The target was a CdiI immunity protein domain-containing protein from Arthrobacter.

Target sequence (possibly one domain of the protein): MQFETAYTAMTTSFLTLREVHLHYLNSGGSFDELEVDAYLHGLAPLPREERNCLAQALNELLDDLLAAGLPACAARATYSGSFPADGDQGVGRVDATVAGGTVLG

Starting nanobody binder, numbered sequentially rather than by an antibody scheme: QVQLVESGGGLVQAGGSLRLSCAASGSSGRILFMGWYRQAPGKQRDFLAVIDEDGSTSYADSVKGRFTISRDNAKNTAYLQMNSLKVEDTAVYYCAAVSDYNPGPPYWGQGTQVTVSS

In silico complex, binder last:
């Protein structure tokens, strides 16, 4: 699930929800901290564009950590569907994912 | 370890109201947010509403205006006021919570049945 890769990236890299949400907002995100937090726990859906914005914000924070020589998650937050970006972002796309589905276990 | 117990489910006529409660116990930390979900037979679990420590809320479009989530932090209890109930609201209703002590997977309740009759 897309939310699981984002959650793993955040927690394994010791990023706080506050830091992630702030960068997500600065990157054009529009949902508040509660909504993002619930999404990351698999408890609430986000629109595809917002899920991809959050994934991009997380991956940028991972890059910042690595550039600073700090521990960061080896795996990236993943994207769903087509994610429009510069020409250097077109690879590694994932197919459409179900947002806000059932969370068990 | 957080344990969640839902109550307030039952049989109600269409157009009626019910109030569900979810009491959280056994917490070693603060409950950061609580949410309500439902699952009808043969369907996936649907998000309904979520509330944080400060009382900020978010709702699924399907229930906005009919359902209201609220929270009593002193009792670690969340409530779901369900008004204008429809037969389509028939489902098992679940509570979930996230605490700051264990930031892993959310805690889930056992569920309470709500049946809306025409």
């Amino acid at each position: 699930m897309q939310f699981e890769t984002a959650y793993t990236a955040m927690t394994t890299s010791f990023l706080t929800l506050r830091e992630v949400h702030l960068h997500y907002l600065n990157s054009g995100g529009s949902f508040d901290e509660l909504e993002v937090d619930a999404y990351l726990h698999g408890l609430a859906p986000l629109p595809r564009e917002e899920r991809n914005c959050l994934a991009q914000a997380l991956n940028e924070l991972l890059d910042d950590l690595l550039a600073a020589g700090l521990p960061a998650c080896a795996a990236r937050a993943t994207y769903s569907g087509s994610f429009p970006a510069d020409g250097d972002q077109g690879v590694g796309r994932v197919d459409a994912t179900v947002a806000g589905g059932t969370v068990l276990g | 370890q957080v344990q969640l117990v839902e109550s307030g489910g039952g049989l109600v006529q269409a157009g009626g109201s019910l109030r569900l409660s979810c009491a959280a116990s056994g917490s070693s930390g603060r409950i950061l947010f609580m949410g309500w979900y439902r699952q009808a037979p043969g369907k996936q679990r649907d998000f309904l509403a979520v509330i944080d420590e400060d009382g900020s809320t978010s709702y699924a479009d399907s229930v906005k205006g009919r359902f209201t989530i609220s929270r009593d932090n002193a009792k670690n209890t969340a409530y779901l006021q369900m008004n204008s109930l429809k037969v389509e609201d028939t489902a098992v209703y679940y509570c979930a919570a996230v605490s700051d002590y264990n930031p892993g997977p959310p805690y889930w309740g056992q569920g309470t049945q709500v049946t809306v009759s025409s």

All structures were predicted, and every binding outcome was computed from them rather than measured.

## Design 1: S58N

For the S58N variant, predicted binding was far worse than for the starting design. Binder S58, in CDR2, had lain against E35 on a target helix and formed a hydrogen bond to it. The variant could not be placed reliably on the target. Asparagine can also donate hydrogen bonds, but its larger amide may not have suited the spacing of the serine hydroxyl.

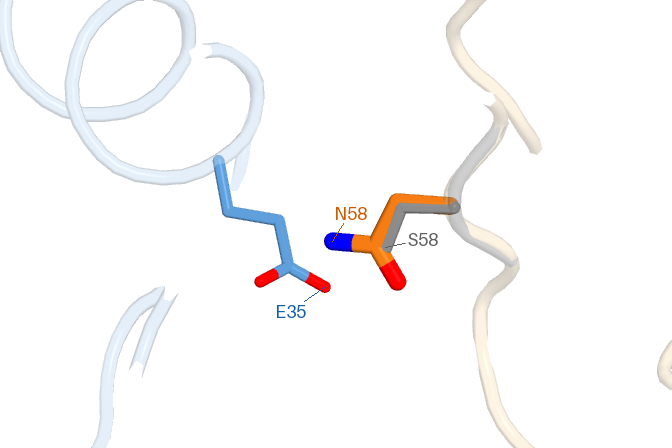
S58N near target E35, with the variant overlaid on the earlier pose and the old side chain in gray, the new one in orange and the target in blue. Dashes in these pictures mark polar contacts in a single prediction; the discussion ignores those that don't recur across predictions.

## Design 2: F33H

In short, F33H likely weakened binding relative to the starting design, according to the prediction. Binder F33, in CDR1, had rested against target L34, D37, A38, H41 and L43, at the end of a helix and in the loop following it. With histidine, the binding orientation was uncertain. A polar ring was plausibly a poorer partner for the leucine and alanine side chains of this patch.

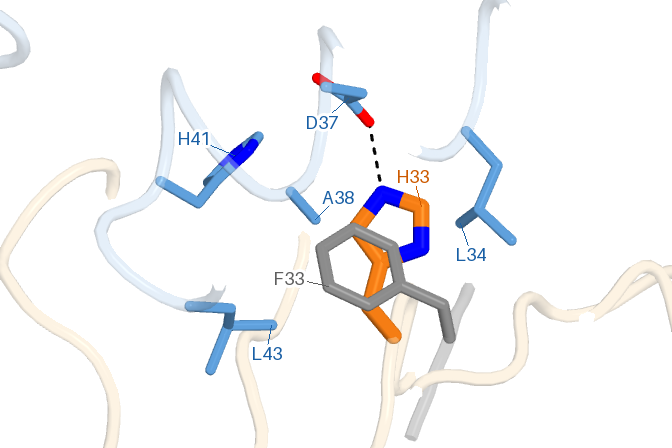
F33H with target L34, D37, A38, H41 and L43.

## Design 3: V98S

V98S appeared to raise predicted affinity, and it was carried forward. In CDR3, valine had contacted target H41, whereas serine contacted L43 in a shifted pose. Binder L32 now reached target H41, P103 reached Y7 and P106 reached G42. Binder Y37 and W108 lost their packing against target L43, and V50 lost its contact with L34. The gain may have come from this rearrangement more than from the hydroxyl itself.

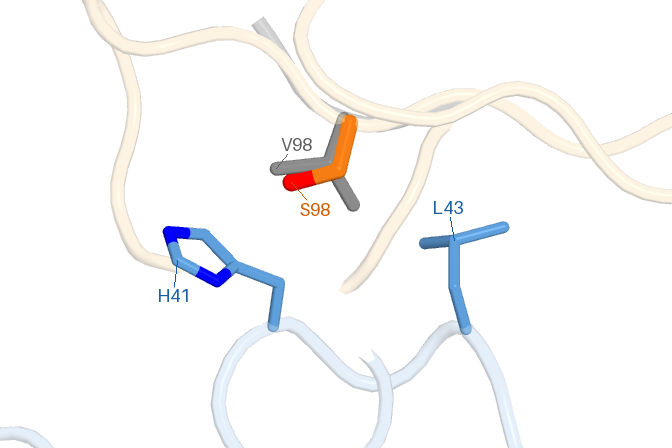
V98S with target H41 and L43, the old binder overlaid on the new pose.

## Design 4: T57S

The T57S variant was predicted to bind more strongly than the best design so far, and the mutation was kept alongside V98S. It removed a methyl group from CDR2. Threonine and serine both only grazed target L34, so the contacts did not explain the improvement.

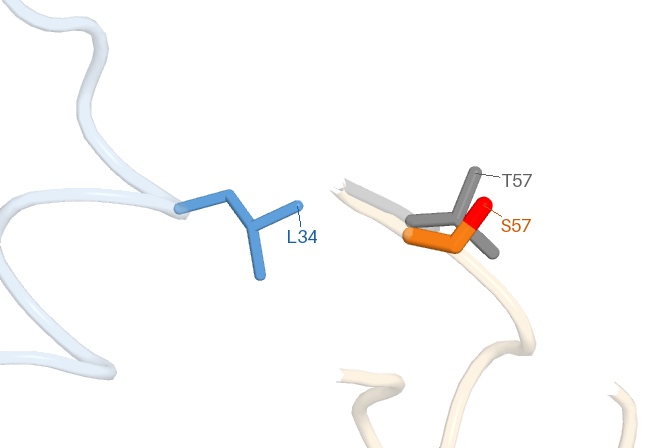
T57S beside target L34.

## Design 5: S98G

With S98G, modelled binding deteriorated sharply. Binder S98 had sat against target L43, and the glycine variant had no well-defined pose. Glycine removes the side chain and frees the backbone, so it may have both lost that contact and loosened CDR3.

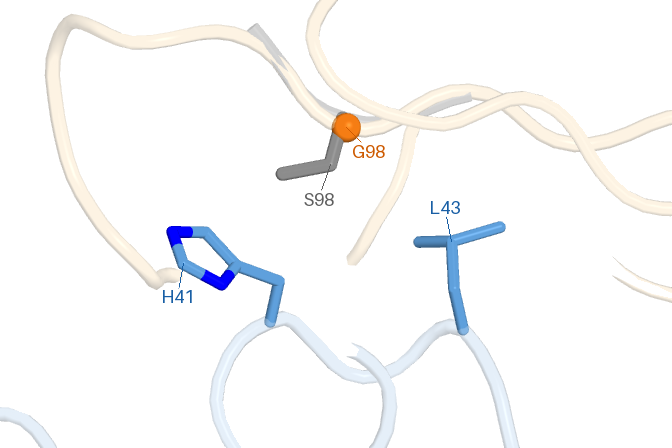
S98G near target H41 and L43, the variant overlaid on the earlier pose.

## Design 6: F33Y, A96Q and P103L

The prediction for F33Y, A96Q and P103L together was much weaker binding. In the best design so far, binder F33 lay against target D37, A38, H41 and L43, while in CDR3 A96 grazed L43 and P103 contacted Y7. The variant could not be positioned with confidence. Extra polar bulk near target L43 or the loss of proline's rigidity could have been responsible, but the effects could not be separated.

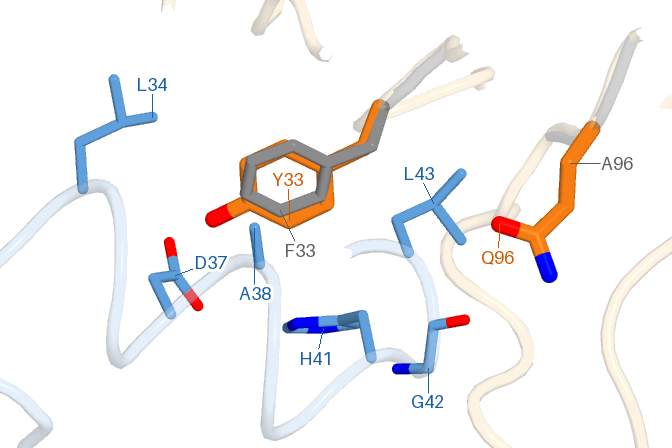
F33Y and A96Q near target L34, D37, A38, H41 and L43, the variant overlaid on the earlier pose.

## Design 7: G104E

G104E seemed to leave predicted affinity below that of the best design so far. Neither glycine nor glutamate at this CDR3 position made a consistent contact with the target, so the contacts offered no explanation. An effect on loop shape, or an unfavorable charge near the acidic target, remained possible.

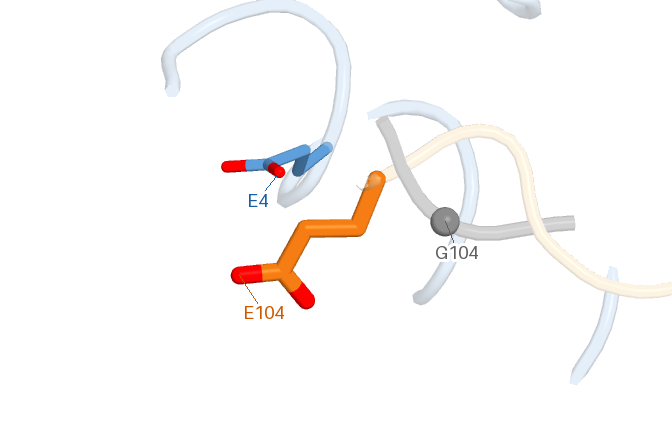
G104E with target E4.

## Design 8: A96Y

Computed binding of the A96Y variant was far weaker than that of the best design so far. Binder A96, at the base of CDR3, had only brushed target L43, and no dependable pose emerged with tyrosine. The light contact evidently did not signal room to spare, and the ring may have crowded the space occupied by L43.

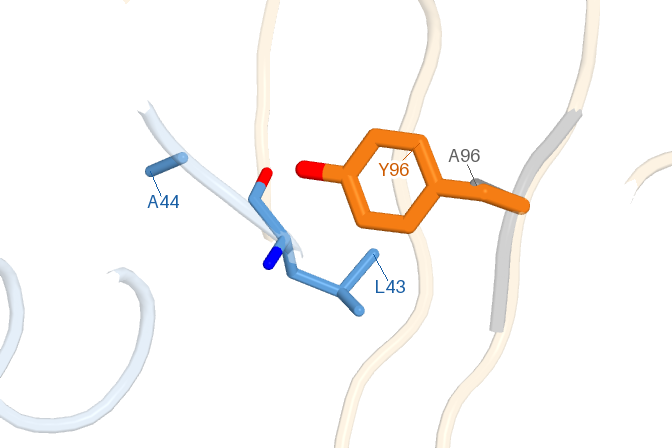
A96Y near target L43 and A44, the variant overlaid on the earlier pose.

## Design 9: F33W

For the F33W variant, predicted binding fell steeply. The contacts of binder F33 with target D37, A38, H41 and L43 gave way to an uncertain arrangement. Tryptophan offers more hydrophobic surface, but its double ring was probably too large here. Together with F33H, this suggested that aromatic character alone was not enough.

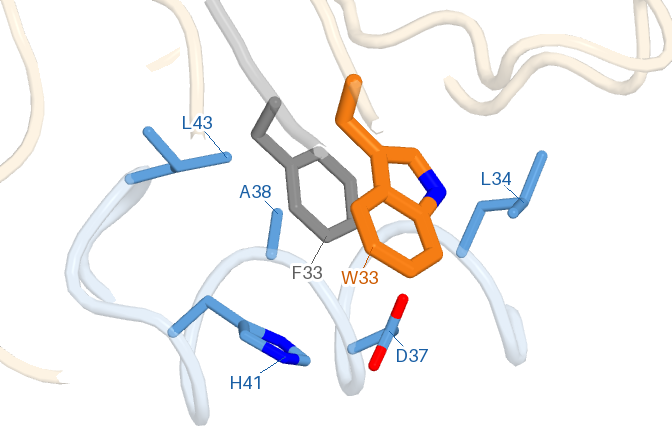
F33W with target L34, D37, A38, H41 and L43.

## Design 10: P106M

In brief, P106M gave much poorer predicted binding. Binder P106, in CDR3, had fitted against G42 and L43 of the target loop, and the methionine variant was not placed reliably. Both residues are nonpolar, so the loss more likely reflected the exchange of a compact, backbone-constraining ring for a long, flexible chain.

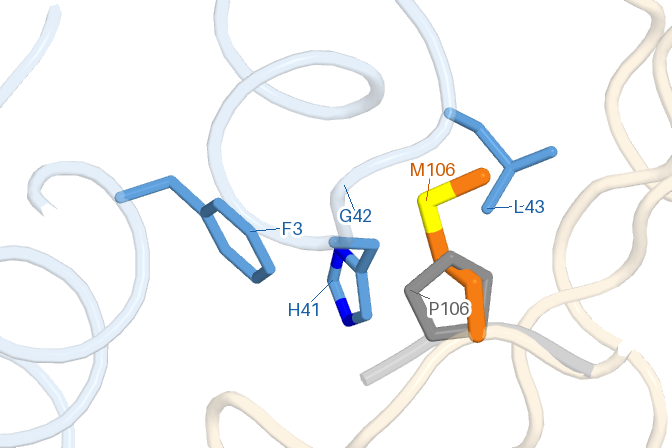
P106M near target F3, H41, G42 and L43, the variant overlaid on the earlier pose.

## Design 11: S56A, A96Q and S98Q

Combining S56A, A96Q and S98Q appeared to lower modelled affinity greatly. Binder S56, in CDR2, had been marginally in contact with target L34, while A96 grazed L43 and S98 lay against it. The variant's pose was unresolved. The long, polar glutamines may have crowded L43, consistent with A96Y, although no mutation was isolated.

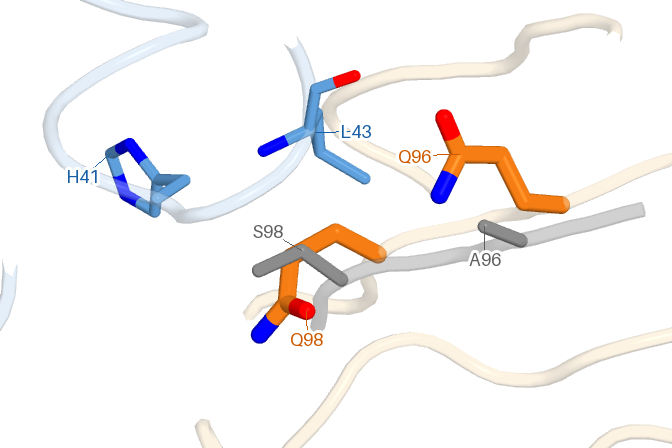
S98Q and A96Q with target H41 and L43.

## Design 12: F33W, G35L and P103V

The variant carrying F33W, G35L and P103V was predicted to bind far more weakly than the best design so far, and its placement was uncertain. G35L added bulk in CDR1 where glycine had only skimmed target L43, and P103V replaced the proline that contacted target Y7. F33W had already caused a large predicted loss by itself, so little could be learned about the other mutations.

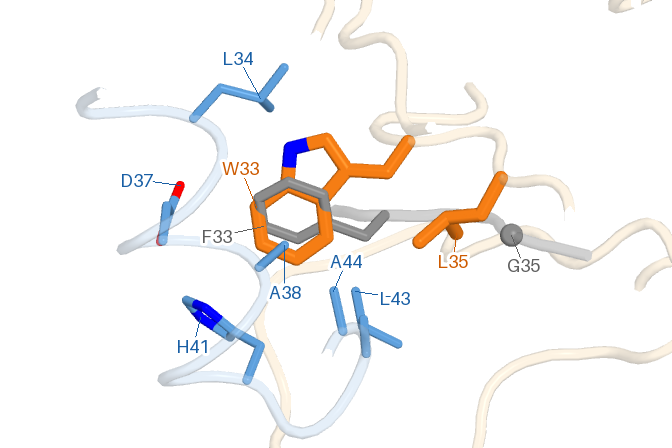
F33W and G35L with target L34, D37, A38, H41, L43 and A44.

## Design 13: S98T, P103Y and P105N

With S98T, P103Y and P105N, computed binding deteriorated greatly. Binder T98 only grazed target H41, whereas serine had rested on L43. Y103 kept the contact with target Y7 and added H41. N105 lost the proline's faint contacts with target F3 and E4, and binder P106 no longer met G42. Removing both prolines may have reshaped CDR3 at a cost that the added tyrosine contact did not repay, but the individual contributions were unknown.

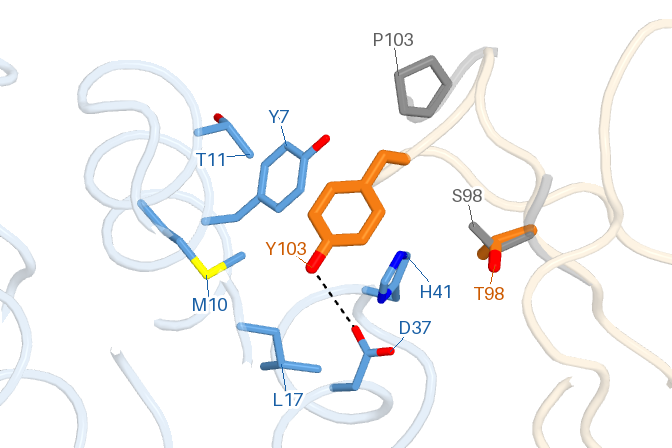
P103Y and S98T with target Y7, M10, T11, L17, D37 and H41, the old binder overlaid on the new pose.

## Design 14: V50L, D52Y and P103E

For V50L, D52Y and P103E, the predicted result was much worse binding. In CDR2, binder V50 had contacted target A38 and L43 and D52 had contacted L34, while P103 in CDR3 met Y7. No trustworthy pose was obtained. The larger CDR2 side chains may have obstructed the target helix, or the added charge may have been unfavorable, and the design did not distinguish these causes.

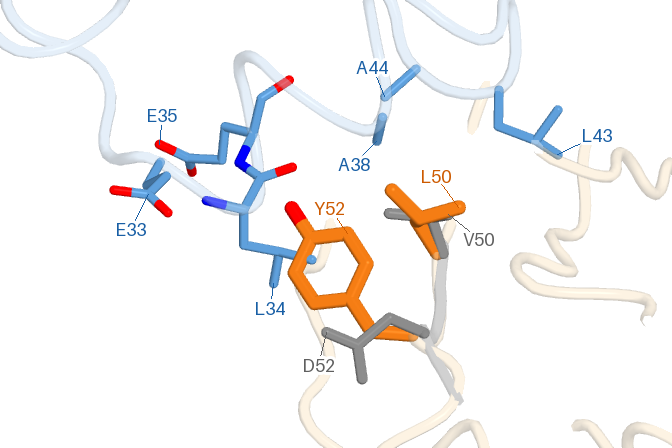
V50L and D52Y near target L34, E35, A38 and L43, the variant overlaid on the earlier pose.

## Design 15: F33L, S98V and G104E

F33L, S98V and G104E together appeared to leave predicted affinity far higher, and all were carried forward. Binder L33 retained the phenylalanine's contacts with target D37, A38, H41 and L43. The restored V98 contacted both H41 and L43. E104, unlike the glycine, lay against target Y7, although it also came close to the like-charged E4. The pose shifted, with binder V50 regaining target L34 and P106 losing G42.

A smaller hydrophobic residue at position 33 may have let the surfaces settle together differently. F33L was never tested alone, however, so it could not take the credit. G104E alone had lowered predicted binding, and serine had earlier outperformed valine at position 98, which suggested that these positions depended on their neighbors.

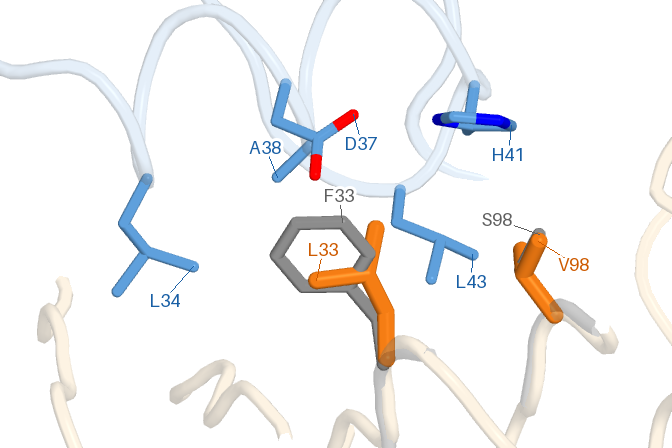
F33L and S98V with target L34, D37, A38, H41 and L43, the old binder overlaid on the new pose.

## Design 16: V50Y

Modelled binding of the V50Y variant was far weaker than that of the new best design. Binder V50 had sat against L34 and A38 on the target helix, and the tyrosine variant had no reliable orientation. The large ring probably did not fit where the short, branched valine had.

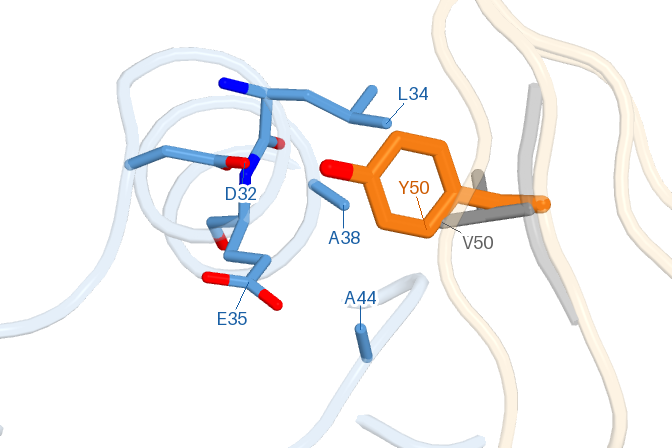
V50Y near target L34, E35 and A38, the variant overlaid on the earlier pose.

## Design 17: S58D

For the S58D variant, predicted binding dropped markedly. Binder D58 still touched target E35 in a shifted pose, but the serine's hydrogen bond was replaced by a close approach of negative charges. Repulsion was a likely contributor. Because neutral asparagine had also fared poorly, the small hydroxyl itself seemed to matter.

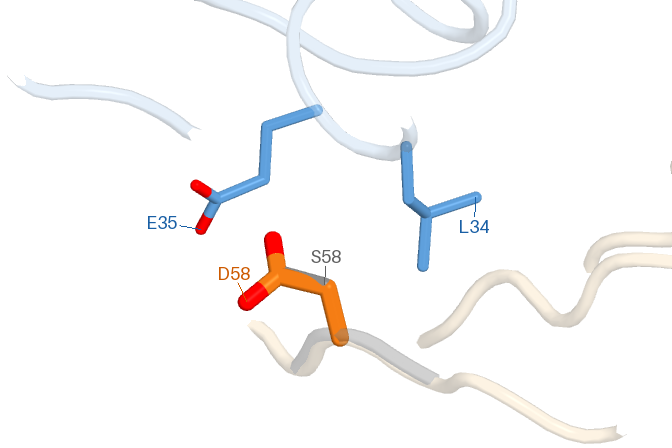
S58D with target L34 and E35, the old binder overlaid on the new pose.

## Final design

Design 15 was the best overall, with a confidently modelled interface and far better predicted binding than the starting design. It carried F33L, T57S and G104E, with position 98 returned to its original valine.

Final sequence: QVQLVESGGGLVQAGGSLRLSCAASGSSGRILLMGWYRQAPGKQRDFLAVIDEDGSSSYADSVKGRFTISRDNAKNTAYLQMNSLKVEDTAVYYCAAVSDYNPEPPYWGQGTQVTVSS

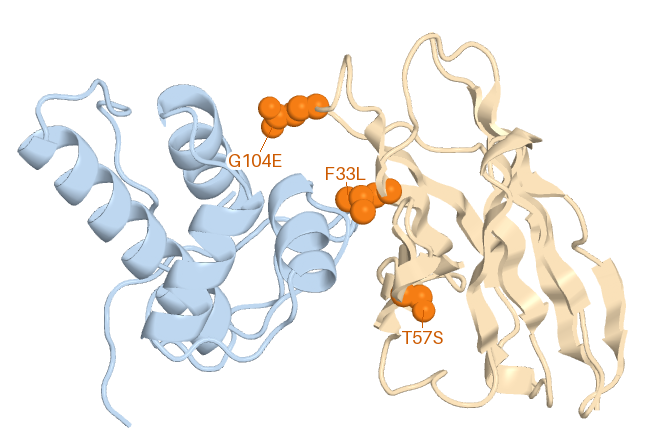
The final complex, with the target in pale blue, the binder in pale orange and side chains that differ from the start as orange spheres.

## What the predictions favored

The predictions favored a compact, largely nonpolar binder surface against the target helix spanning L34 to H41 and the loop from L43 to P45. Binder L33 covered target D37, A38, H41 and L43, V50 met L34 and A38, and V98 and P106 enclosed L43 from CDR3. Binder D52 also lay against target L34. In the framework, F47 covered target A44 and P45, while Y37 contacted L43 and formed a hydrogen bond to its backbone. These framework residues were never varied.

Position 33 suited leucine or phenylalanine, position 50 valine, and position 106 proline. Position 58 favored serine as a hydrogen-bond donor to target E35, and serine was preferred to threonine at 57 for reasons the contacts did not reveal. Position 98 accepted serine or valine depending on context. E104 reached target Y7 but was supported only in combination with F33L and V98.

The predictions disfavored histidine or tryptophan at binder position 33, tyrosine at 50 or 96, asparagine or aspartate at 58, glycine at 98 and methionine at 106. Every design that replaced P103 also fared poorly, though always alongside other mutations. Overall, the modelled target rewarded a close fit of modest side chains over added bulk.